# A nanobody against a bacterial GAD-like protein

The target is a GAD-like protein from bacteria: MRGSKMLRDFKKEKEMPKEIIEKYKGQVLNEIIEIWKNYGLGNFLNGYLRVINPDDYKELVEETYFSGKESIPLFTTAFADVITWENNNI

The starting nanobody, numbered sequentially along its chain: DVQLQESGGGSVQAGGSLTLSCTASGLSSSILLMGWYRQAPGKERELIATIRLNGRIDYKDSVQGRFIITRDNTGDNTKSTVTLQMNRLKPEDTAVYYCNTFSLLSQLSTWGQGTRVTVSS

Modelled complex:
Amino acid sequence: MRGSKMLRDFKKEKEMPKEIIEKYKGQVLNEIIEIWKNYGLGNFLNGYLRVINPDDYKELVEETYFSGKESIPLFTTAFADVITWENNNI
Amino acid sequence: DVQLQESGGGSVQAGGSLTLSCTASGLSSSILLMGWYRQAPGKERELIATIRLNGRIDYKDSVQGRFIITRDNTGDNTKSTVTLQMNRLKPEDTAVYYCNTFSLLSQLSTWGQGTRVTVSS
């Protein structure tokens, strides 16, 4: 696992479930998949960013973002915002 | 790898202003987030301001309205510069200020060495 060399300040909370990783392969950037595999669920940047399970946040994104059904939530921020993968971009 | 150059720190009287600058080179076009953090003596490092590649800005409540973060990616595929304009400075703003970048494509979080800011009564 090479996580500590890349995201040195990552604080792991849990593993990302394998079924979530398999579900989203090909739907998000491969670097996101690698973050899930190598780091899991947790936070970094002194808690500014949290890696989250997209399925836990889909309802919120669909209610809040105008293109919510096409958005895959990837991170939350310390300011109660969600960073999503949309149309091959964040 | 991303390389950071920080500048702009120093000492100032309360009510004064300072501008911090941080230039990231190496992977600047892929940098999702740039931000400023600070660590006061005896305290944990805290986020004070961030700016995303898409322009979204977040401020810590205690600096909202006094600090202005800006980011320049225009015409530079290899460098990005983030600036923190700090106005109406207070003694409690005394800290070491750190620039940070996060690049999703390289999975790299990079921290500056820190710039001391001292605000005198």
């Amino acid at each position: 696992m090479r996580g500590s060399k890349m995201l040195r300040d990552f604080k792991k909370e849990k593993e990302m479930p394998k079924e979530i990783i398999e579900k989203y392969k090909g739907q998000v950037l491969n670097e996101i998949i690698e973050i899930w595999k190598n780091y899991g669920l947790g936070n970094f940047l002194n808690g500014y960013l949290r890696v989250i399970n997209p399925d836990d946040y889909k309802e919120l994104v669909e209610e809040t973002y105008f293109s919510g059904k096409e958005s895959i939530p990837l991170f939350t921020t310390a300011f109660a915002d969600v960073i999503t993968w949309e149309n091959n971009n964040i | 790898d991303v390389q950071l150059q920080e500048s702009g720190g120093g000492s100032v009287q309360a009510g004064g202003s300072l501008t911090l600058s941080c230039t990231a080179s190496g992977l600047s076009s892929s940098i999702l987030l740039m931000g400023w953090y600070r660590q006061a003596p005896g305290k944990e490092r805290e986020l004070i301001a961030t700016i995303r590649l898409n322009g979204r800005i977040d401020y810590k409540d205690s600096v909202q309205g006094r600090f202005i973060i800006t980011r320049d990616n225009t015409g530079d595929n290899t460098k990005s510069t983030v600036t923190l304009q700090m106005n109406r400075l207070k003694p409690e703003d005394t800290a070491v200020y750190y620039c940070n970048t996060f690049s999703l494509l390289s999975q790299l979080s990079t921290w500056g060495q820190g710039t001391r800011v001292t605000v005198s009564s």

All structures here are computed, and every verdict on binding is a prediction drawn from a modelled interface, not a measurement.

## CDR2 and the tip of CDR3

The first mutant, R56→K/L104→M, leaves predicted affinity about unchanged. In CDR2, the salt bridge from R56 to target D81 dwindles to a glancing contact. In CDR3, methionine keeps the leucine's contacts with target I32 and I90 and trades L29 for F75, so a flexible hydrophobic side chain appears acceptable here. The starting design remains the running best.

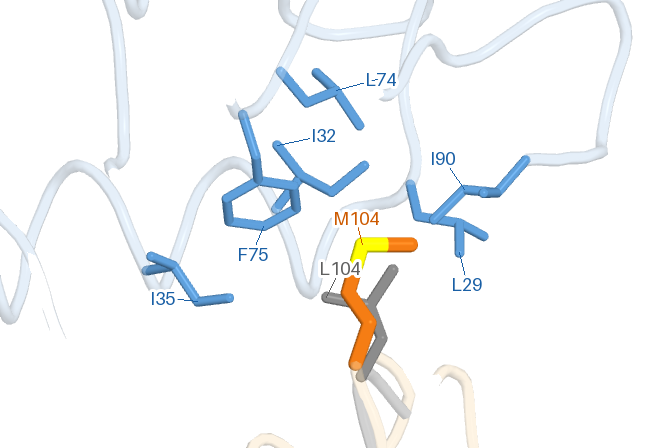
L104→M near target L29, I32, F75 and I90, with the old side chain gray, the new one orange and target residues blue. In every panel, a dashed line is a polar contact in that particular model; only those that persist from model to model count as bonds in the text.

With T50→F/D58→W, predicted affinity decreases sharply. Both original CDR2 residues hydrogen-bond to target Y48, and D58 also lies against target F79. The mutant cannot be placed reliably on the target. Two large rings may crowd a space suited to short polar groups, though their separate effects are unknown.

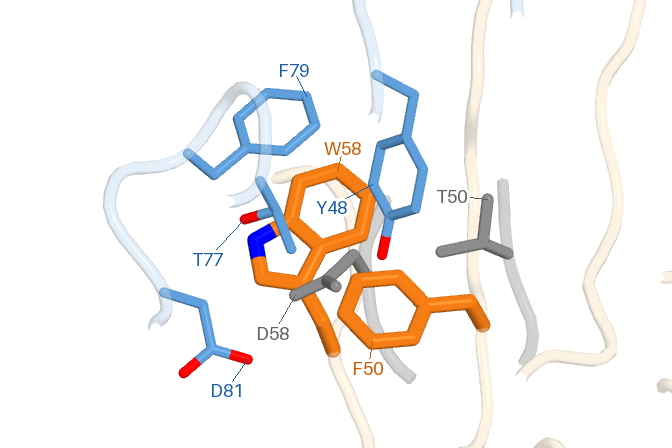
T50→F/D58→W near target Y48, T77, F79 and D81.

## CDR3 along the target's N-terminal segment

Q107→I is a better predicted binder and becomes the running best. The CDR3 glutamine rests against E31 and I35 of a target helix. Isoleucine keeps these contacts, adds target K5, L7 and E34, and forms a backbone hydrogen bond with target M6, while binder S109 gains a hydrogen bond to target D9. A branched hydrocarbon probably suits this spot because even the charged neighbors offer nonpolar stems to lean on.

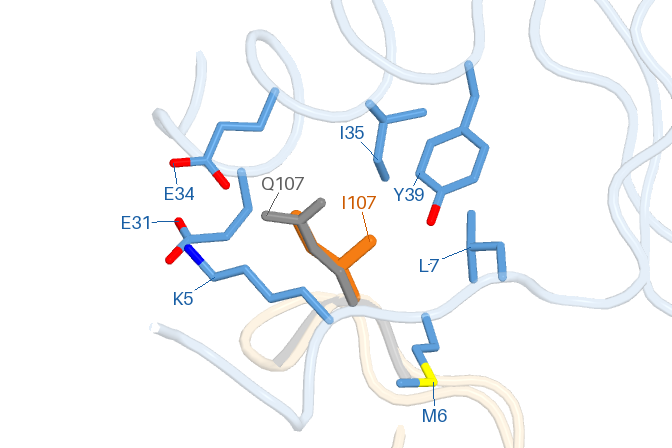
Q107→I among target K5, M6, L7, E31, E34 and I35.

L33→H/D58→N/S106→Y/S109→P gives a much poorer predicted binder, with no dependable bound arrangement. In the running best, L33 of CDR1 meets target L45, Y48 and L49, D58 touches target F79, and S106 only skims target S4. S109 hydrogen-bonds to target D9 and to the M6 backbone. Proline lacks a backbone NH and could disrupt that pairing, while histidine brings polarity to an oily patch, but no single cause is isolated.

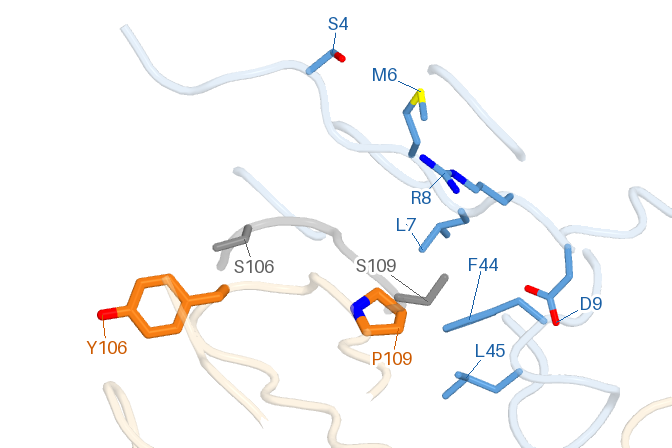
S109→P and S106→Y beside target S4, M6, L7, R8 and D9.

Predicted affinity increases with R56→H/S109→E, and both replacements pass into the running best. Histidine holds target D81 by a hydrogen bond instead of a salt bridge. E109 retains the backbone link to target M6, lays its longer side chain against target L7 and L45, and hydrogen-bonds to the backbone of target R8, which binder W111 now touches too. These additions may outweigh the like charge of nearby target D9, although the credit belongs to the pair.

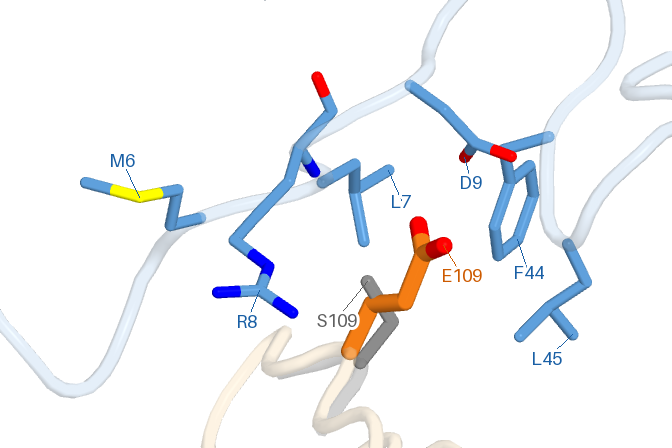
S109→E beside target M6, L7, R8, D9 and L45.

For Y59→P/F102→G/L108→M/E109→P, the decrease in predicted affinity is large, and the binding mode becomes uncertain. Y59 of CDR2 only brushes target F79, and L108 of CDR3 rests on target S4. The other replacements disturb more: glycine removes the F102 ring from among target L7, F44, L45 and L49, and proline cannot reproduce the hydrogen bonding of E109. Either loss could be serious, as could a distorted backbone.

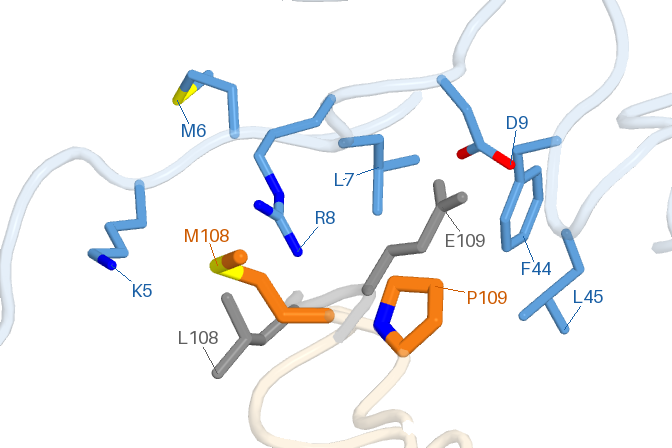
E109→P and L108→M along target K5, M6, L7, R8 and D9.

## The hydrophobic contacts of CDR1 and CDR3

L32→P, in CDR1, is a poorer predicted binder. Leucine touches target I90, whereas proline finds no lasting partner. The effects spread: binder L104 loses target I90, binder L105 loses target L29, and the hydrogen bond from H56 to target D81 disappears. In this setting, L32 may help position the neighboring loops.

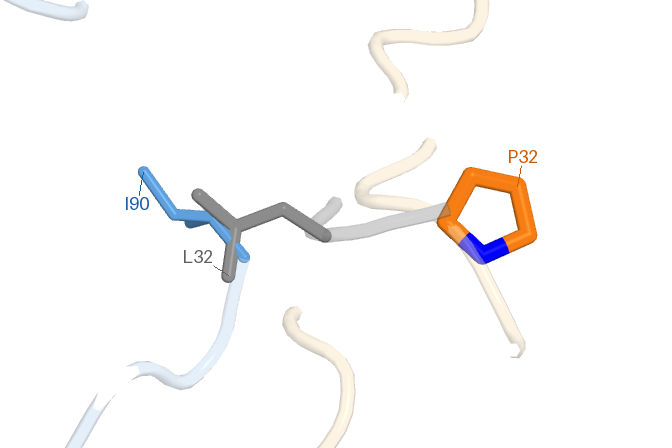
L32→P beside target I90.

Predicted affinity decreases steeply on replacing the leucine at the CDR3 tip, L104→D. That leucine sits among target L29, I32 and I90, and the mutant has no credible docked structure. Aspartate would probably have to shed water in this nonpolar patch, close to acidic target E31. The earlier tolerance of methionine fits a need for hydrophobic bulk.

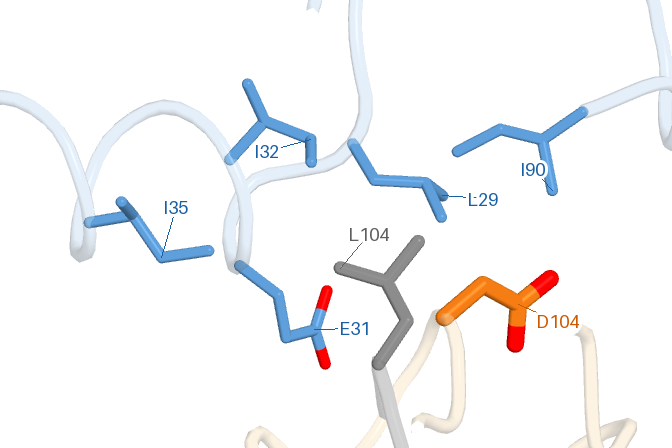
L104→D among target L29, E31, I32, I35 and I90.

The mutant F102→Y/L108→Y is a far poorer predicted binder, and its position on the target is unresolved. Tyrosine adds only a hydroxyl to F102, but the surrounding target L7, F44, L45 and L49 side chains offer it no hydrogen-bond partner. That mismatch is a plausible cause, as is the extra bulk where L108 meets target S4.

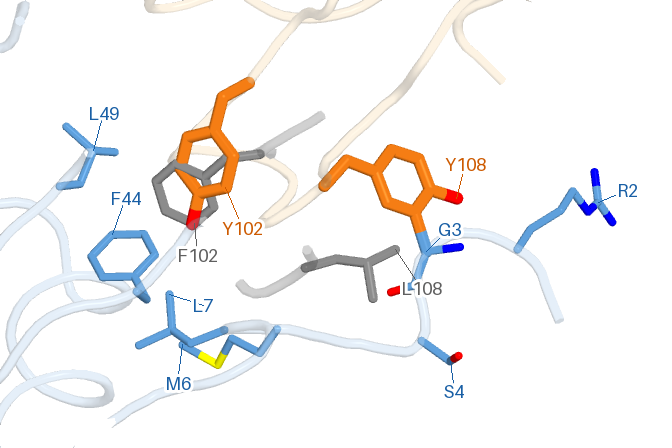
F102→Y/L108→Y near target S4, M6, L7, F44 and L49.

## Around target D81 and the flank of CDR3

R52→S/D58→R decreases predicted affinity. Arginine at 58 keeps the contact with target F79 and turns a like-charge encounter with target D81 into a salt bridge. Serine, however, gives up everything R52 provides: its own bridge to D81, a hydrogen bond to target Y48 and contact with target I83. Binder R45, H56 and E109 also lose hydrogen bonds. Moving the positive charge along CDR2 apparently fails to replace this network.

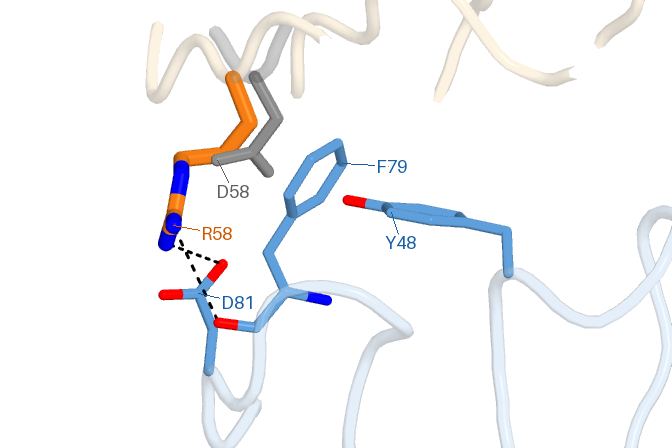
D58→R near target Y48, F79 and D81.

A single replacement, E109→F, produces a much poorer predicted binder for which no trustworthy complex emerges. Glutamate combines contact with target L7 and L45 with a hydrogen bond to the target R8 backbone. A rigid ring offers no polar tip and may be too wide to preserve the backbone pairing with target M6. Serine and glutamate, both accommodated here, are polar and slimmer.

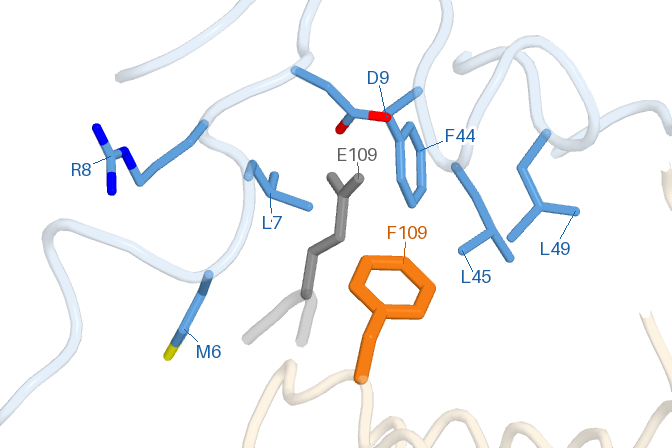
E109→F beside target M6, L7, R8, D9 and L45.

With D58→Y/I107→V, predicted affinity decreases. Tyrosine still touches target F79 and removes the charge beside target D81, yet binder R52 and H56 lose their hydrogen bonds to target Y48 and D81, respectively. Valine, a carbon shorter than isoleucine, keeps target L7, E31 and I35 but loses K5, E34 and the backbone bond to M6. Both sites may contribute to the decline.

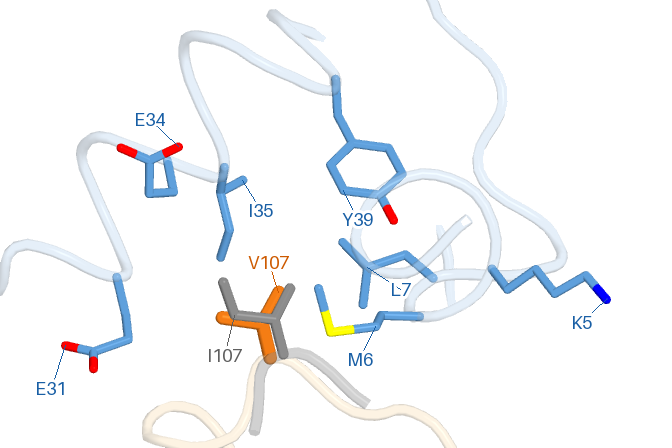
I107→V among target K5, M6, L7, E31, E34 and I35.

## Around target Y48, L7 and the adjoining helix

L33→I/F102→L/S106→H/L108→T is a considerably poorer predicted binder. I33 keeps target Y48 and L49 but loses L45, and L102 keeps target F44 and L45 but loses L7 and L49. H106 and T108 merely graze the target's N-terminal segment. Binder L104 also lets go of target I32 and I90. The thinner hydrophobic core is a likely explanation, though the replacements cannot be separated here.

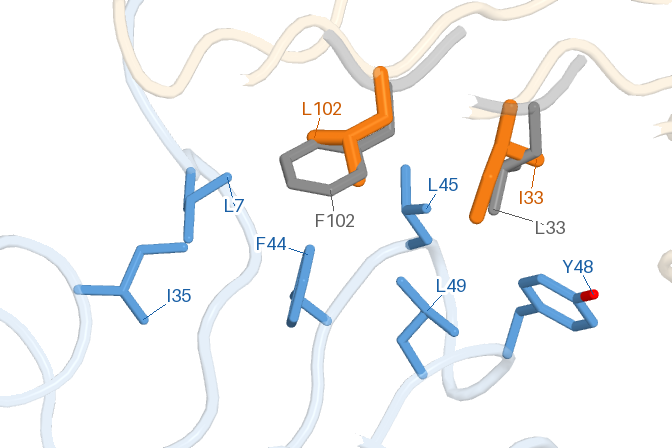
F102→L and L33→I among target L7, F44, L45, Y48 and L49.

Predicted affinity holds roughly steady for L32→P/T50→V/T101→I/S106→R, so the running best stays. Valine keeps the contact with target Y48 without threonine's hydrogen bond, and I101 and R106 in CDR3 remain at the fringe of the interface. The losses seen with L32→P alone recur, while binder L104 gains target E31. Something in this combination seems to offset the proline, but the contacts do not show what.

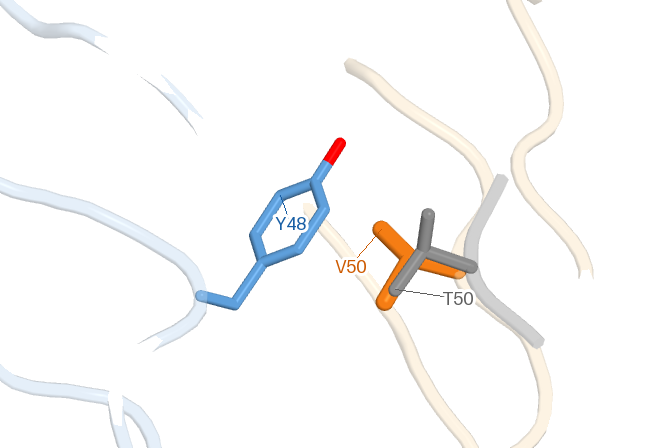
T50→V beside target Y48.

D58→R/I107→Y brings a large decrease in predicted affinity. R58 again bridges to target D81, while binder R52 and H56 lose hydrogen bonds and binder W111 leaves target R8. Y107 reaches target Y39 but gives up target K5 and the backbone bond to M6. The ring may push CDR3 out of register, and the arginine may disturb CDR2. New contacts need not add up to a better fit.

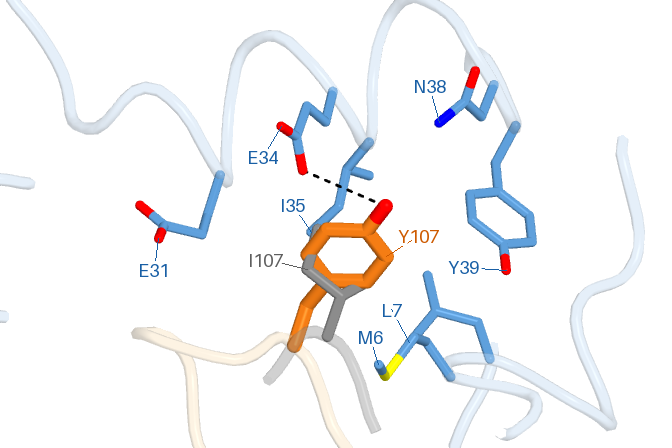
I107→Y among target M6, L7, E31, E34, I35 and Y39.

On its own, L108→T is about as good a predicted binder as the running best and is not carried forward. The leucine's contact with target S4 gives way to light touches on target M6 and L7, and binder E109 gains a hydrogen bond to the target D9 backbone. This suggests that the other replacements drive the decline in the earlier mutant containing T108.

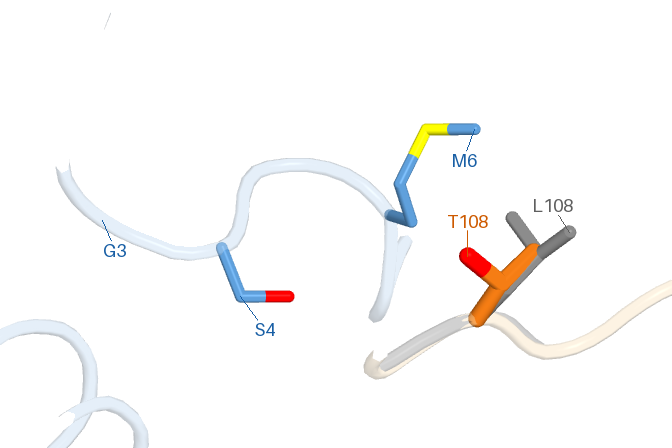
L108→T near target G3, S4 and M6.

F102→A decreases predicted affinity drastically, leaving no well-defined complex. A methyl group cannot span target L7, F44, L45 and L49 as the phenyl ring does. This lone replacement marks F102 as a likely anchor, consistent with the poorer predictions for the mutants carrying glycine, tyrosine or leucine there.

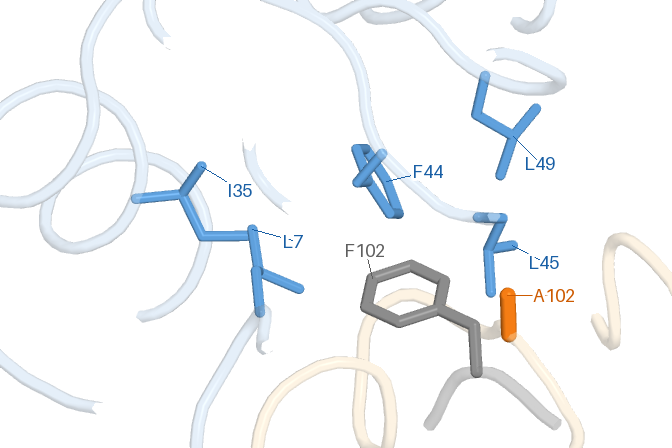
F102→A among target L7, F44, L45 and L49.

## The CDR2 rim and the outer turn of CDR3

D58→Y/L104→V/S106→K/L108→F is a far poorer predicted binder, and the model cannot settle how it binds. Valine may be too short to cover target L29, I32 and I90 as leucine does. Rings replace the residues touching target F79 and S4, and lysine adds charge where S106 skims target S4 and K5. The blame cannot be apportioned.

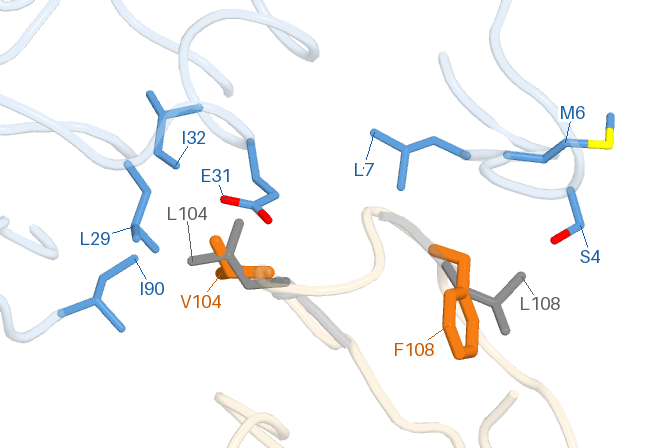
L104→V and L108→F near target S4, M6, L29, I32 and I90.

Predicted affinity increases with L33→V/H56→K/D58→E/L105→R, which becomes the running best. K56 restores a salt bridge to target D81. E58, longer than aspartate, hydrogen-bonds to target Y48 and T77 and lies against Y48 and F79, although it stays near the like charge of D81. R105 keeps the leucine's contact with target L29. V33 retains only target Y48, and binder T50 loses its hydrogen bond to that residue. The new CDR2 interactions plausibly outweigh these losses, but no replacement is isolated.

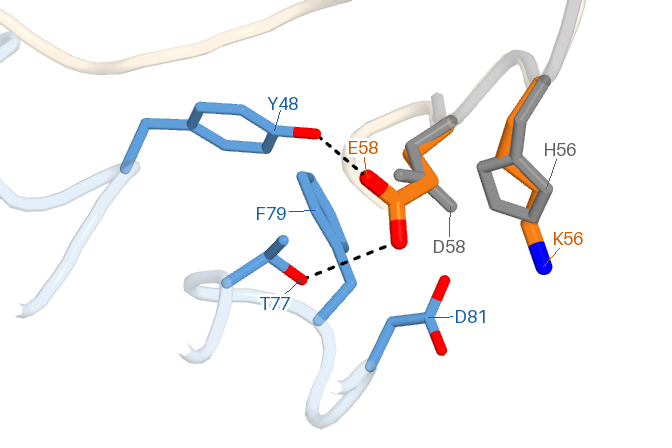
D58→E and H56→K near target Y48, T77, F79 and D81.

## The interface as a whole

This last mutant is the best overall and a far better predicted binder than the starting design, with a confidently modelled interface. Relative to the start, it carries L33→V/R56→K/D58→E/L105→R/Q107→I/S109→E.

Its sequence is: DVQLQESGGGSVQAGGSLTLSCTASGLSSSILVMGWYRQAPGKERELIATIRLNGKIEYKDSVQGRFIITRDNTGDNTKSTVTLQMNRLKPEDTAVYYCNTFSLRSILETWGQGTRVTVSS

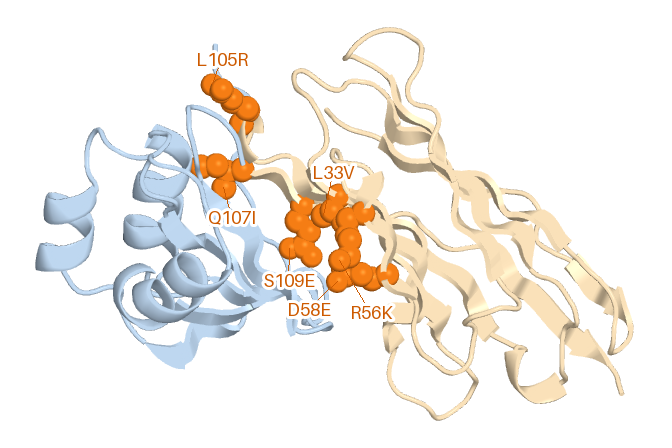
The final complex, with the target pale blue, the binder pale orange and the side chains that differ from the start as orange spheres.

The predictions favor a binder with well-fitted hydrophobic side chains in CDR3. Position 102 is best served by phenylalanine, spanning target L7, F44, L45 and L49. Position 104 suits leucine, or perhaps methionine, near target I32, and position 107 suits isoleucine, between target L7 and the helix bearing E31 and I35. At 109, a slender polar residue such as glutamate preserves the backbone pairing with target M6 while reaching the backbone of target R8.

In CDR2, the models favor R52 and a lysine or histidine at 56 facing target D81, with glutamate at 58 reaching target Y48 and T77. Nonpolar residues at 32 and 33 cover target I90 and Y48. The unchanged framework residues Y37, R45, L47 and W111 complete the surface around target L45, N46, Y48 and F79. Positions 105, 106 and 108 appear more forgiving.

The predictions argue against shrinking F102, placing an acid at 104 or putting a ring at 109. Proline at 32 is unfavorable on its own. With less certainty, since they appear only in combinations, proline at 109, rings at 50, 58 or 107, and arginine at 58 are also best avoided.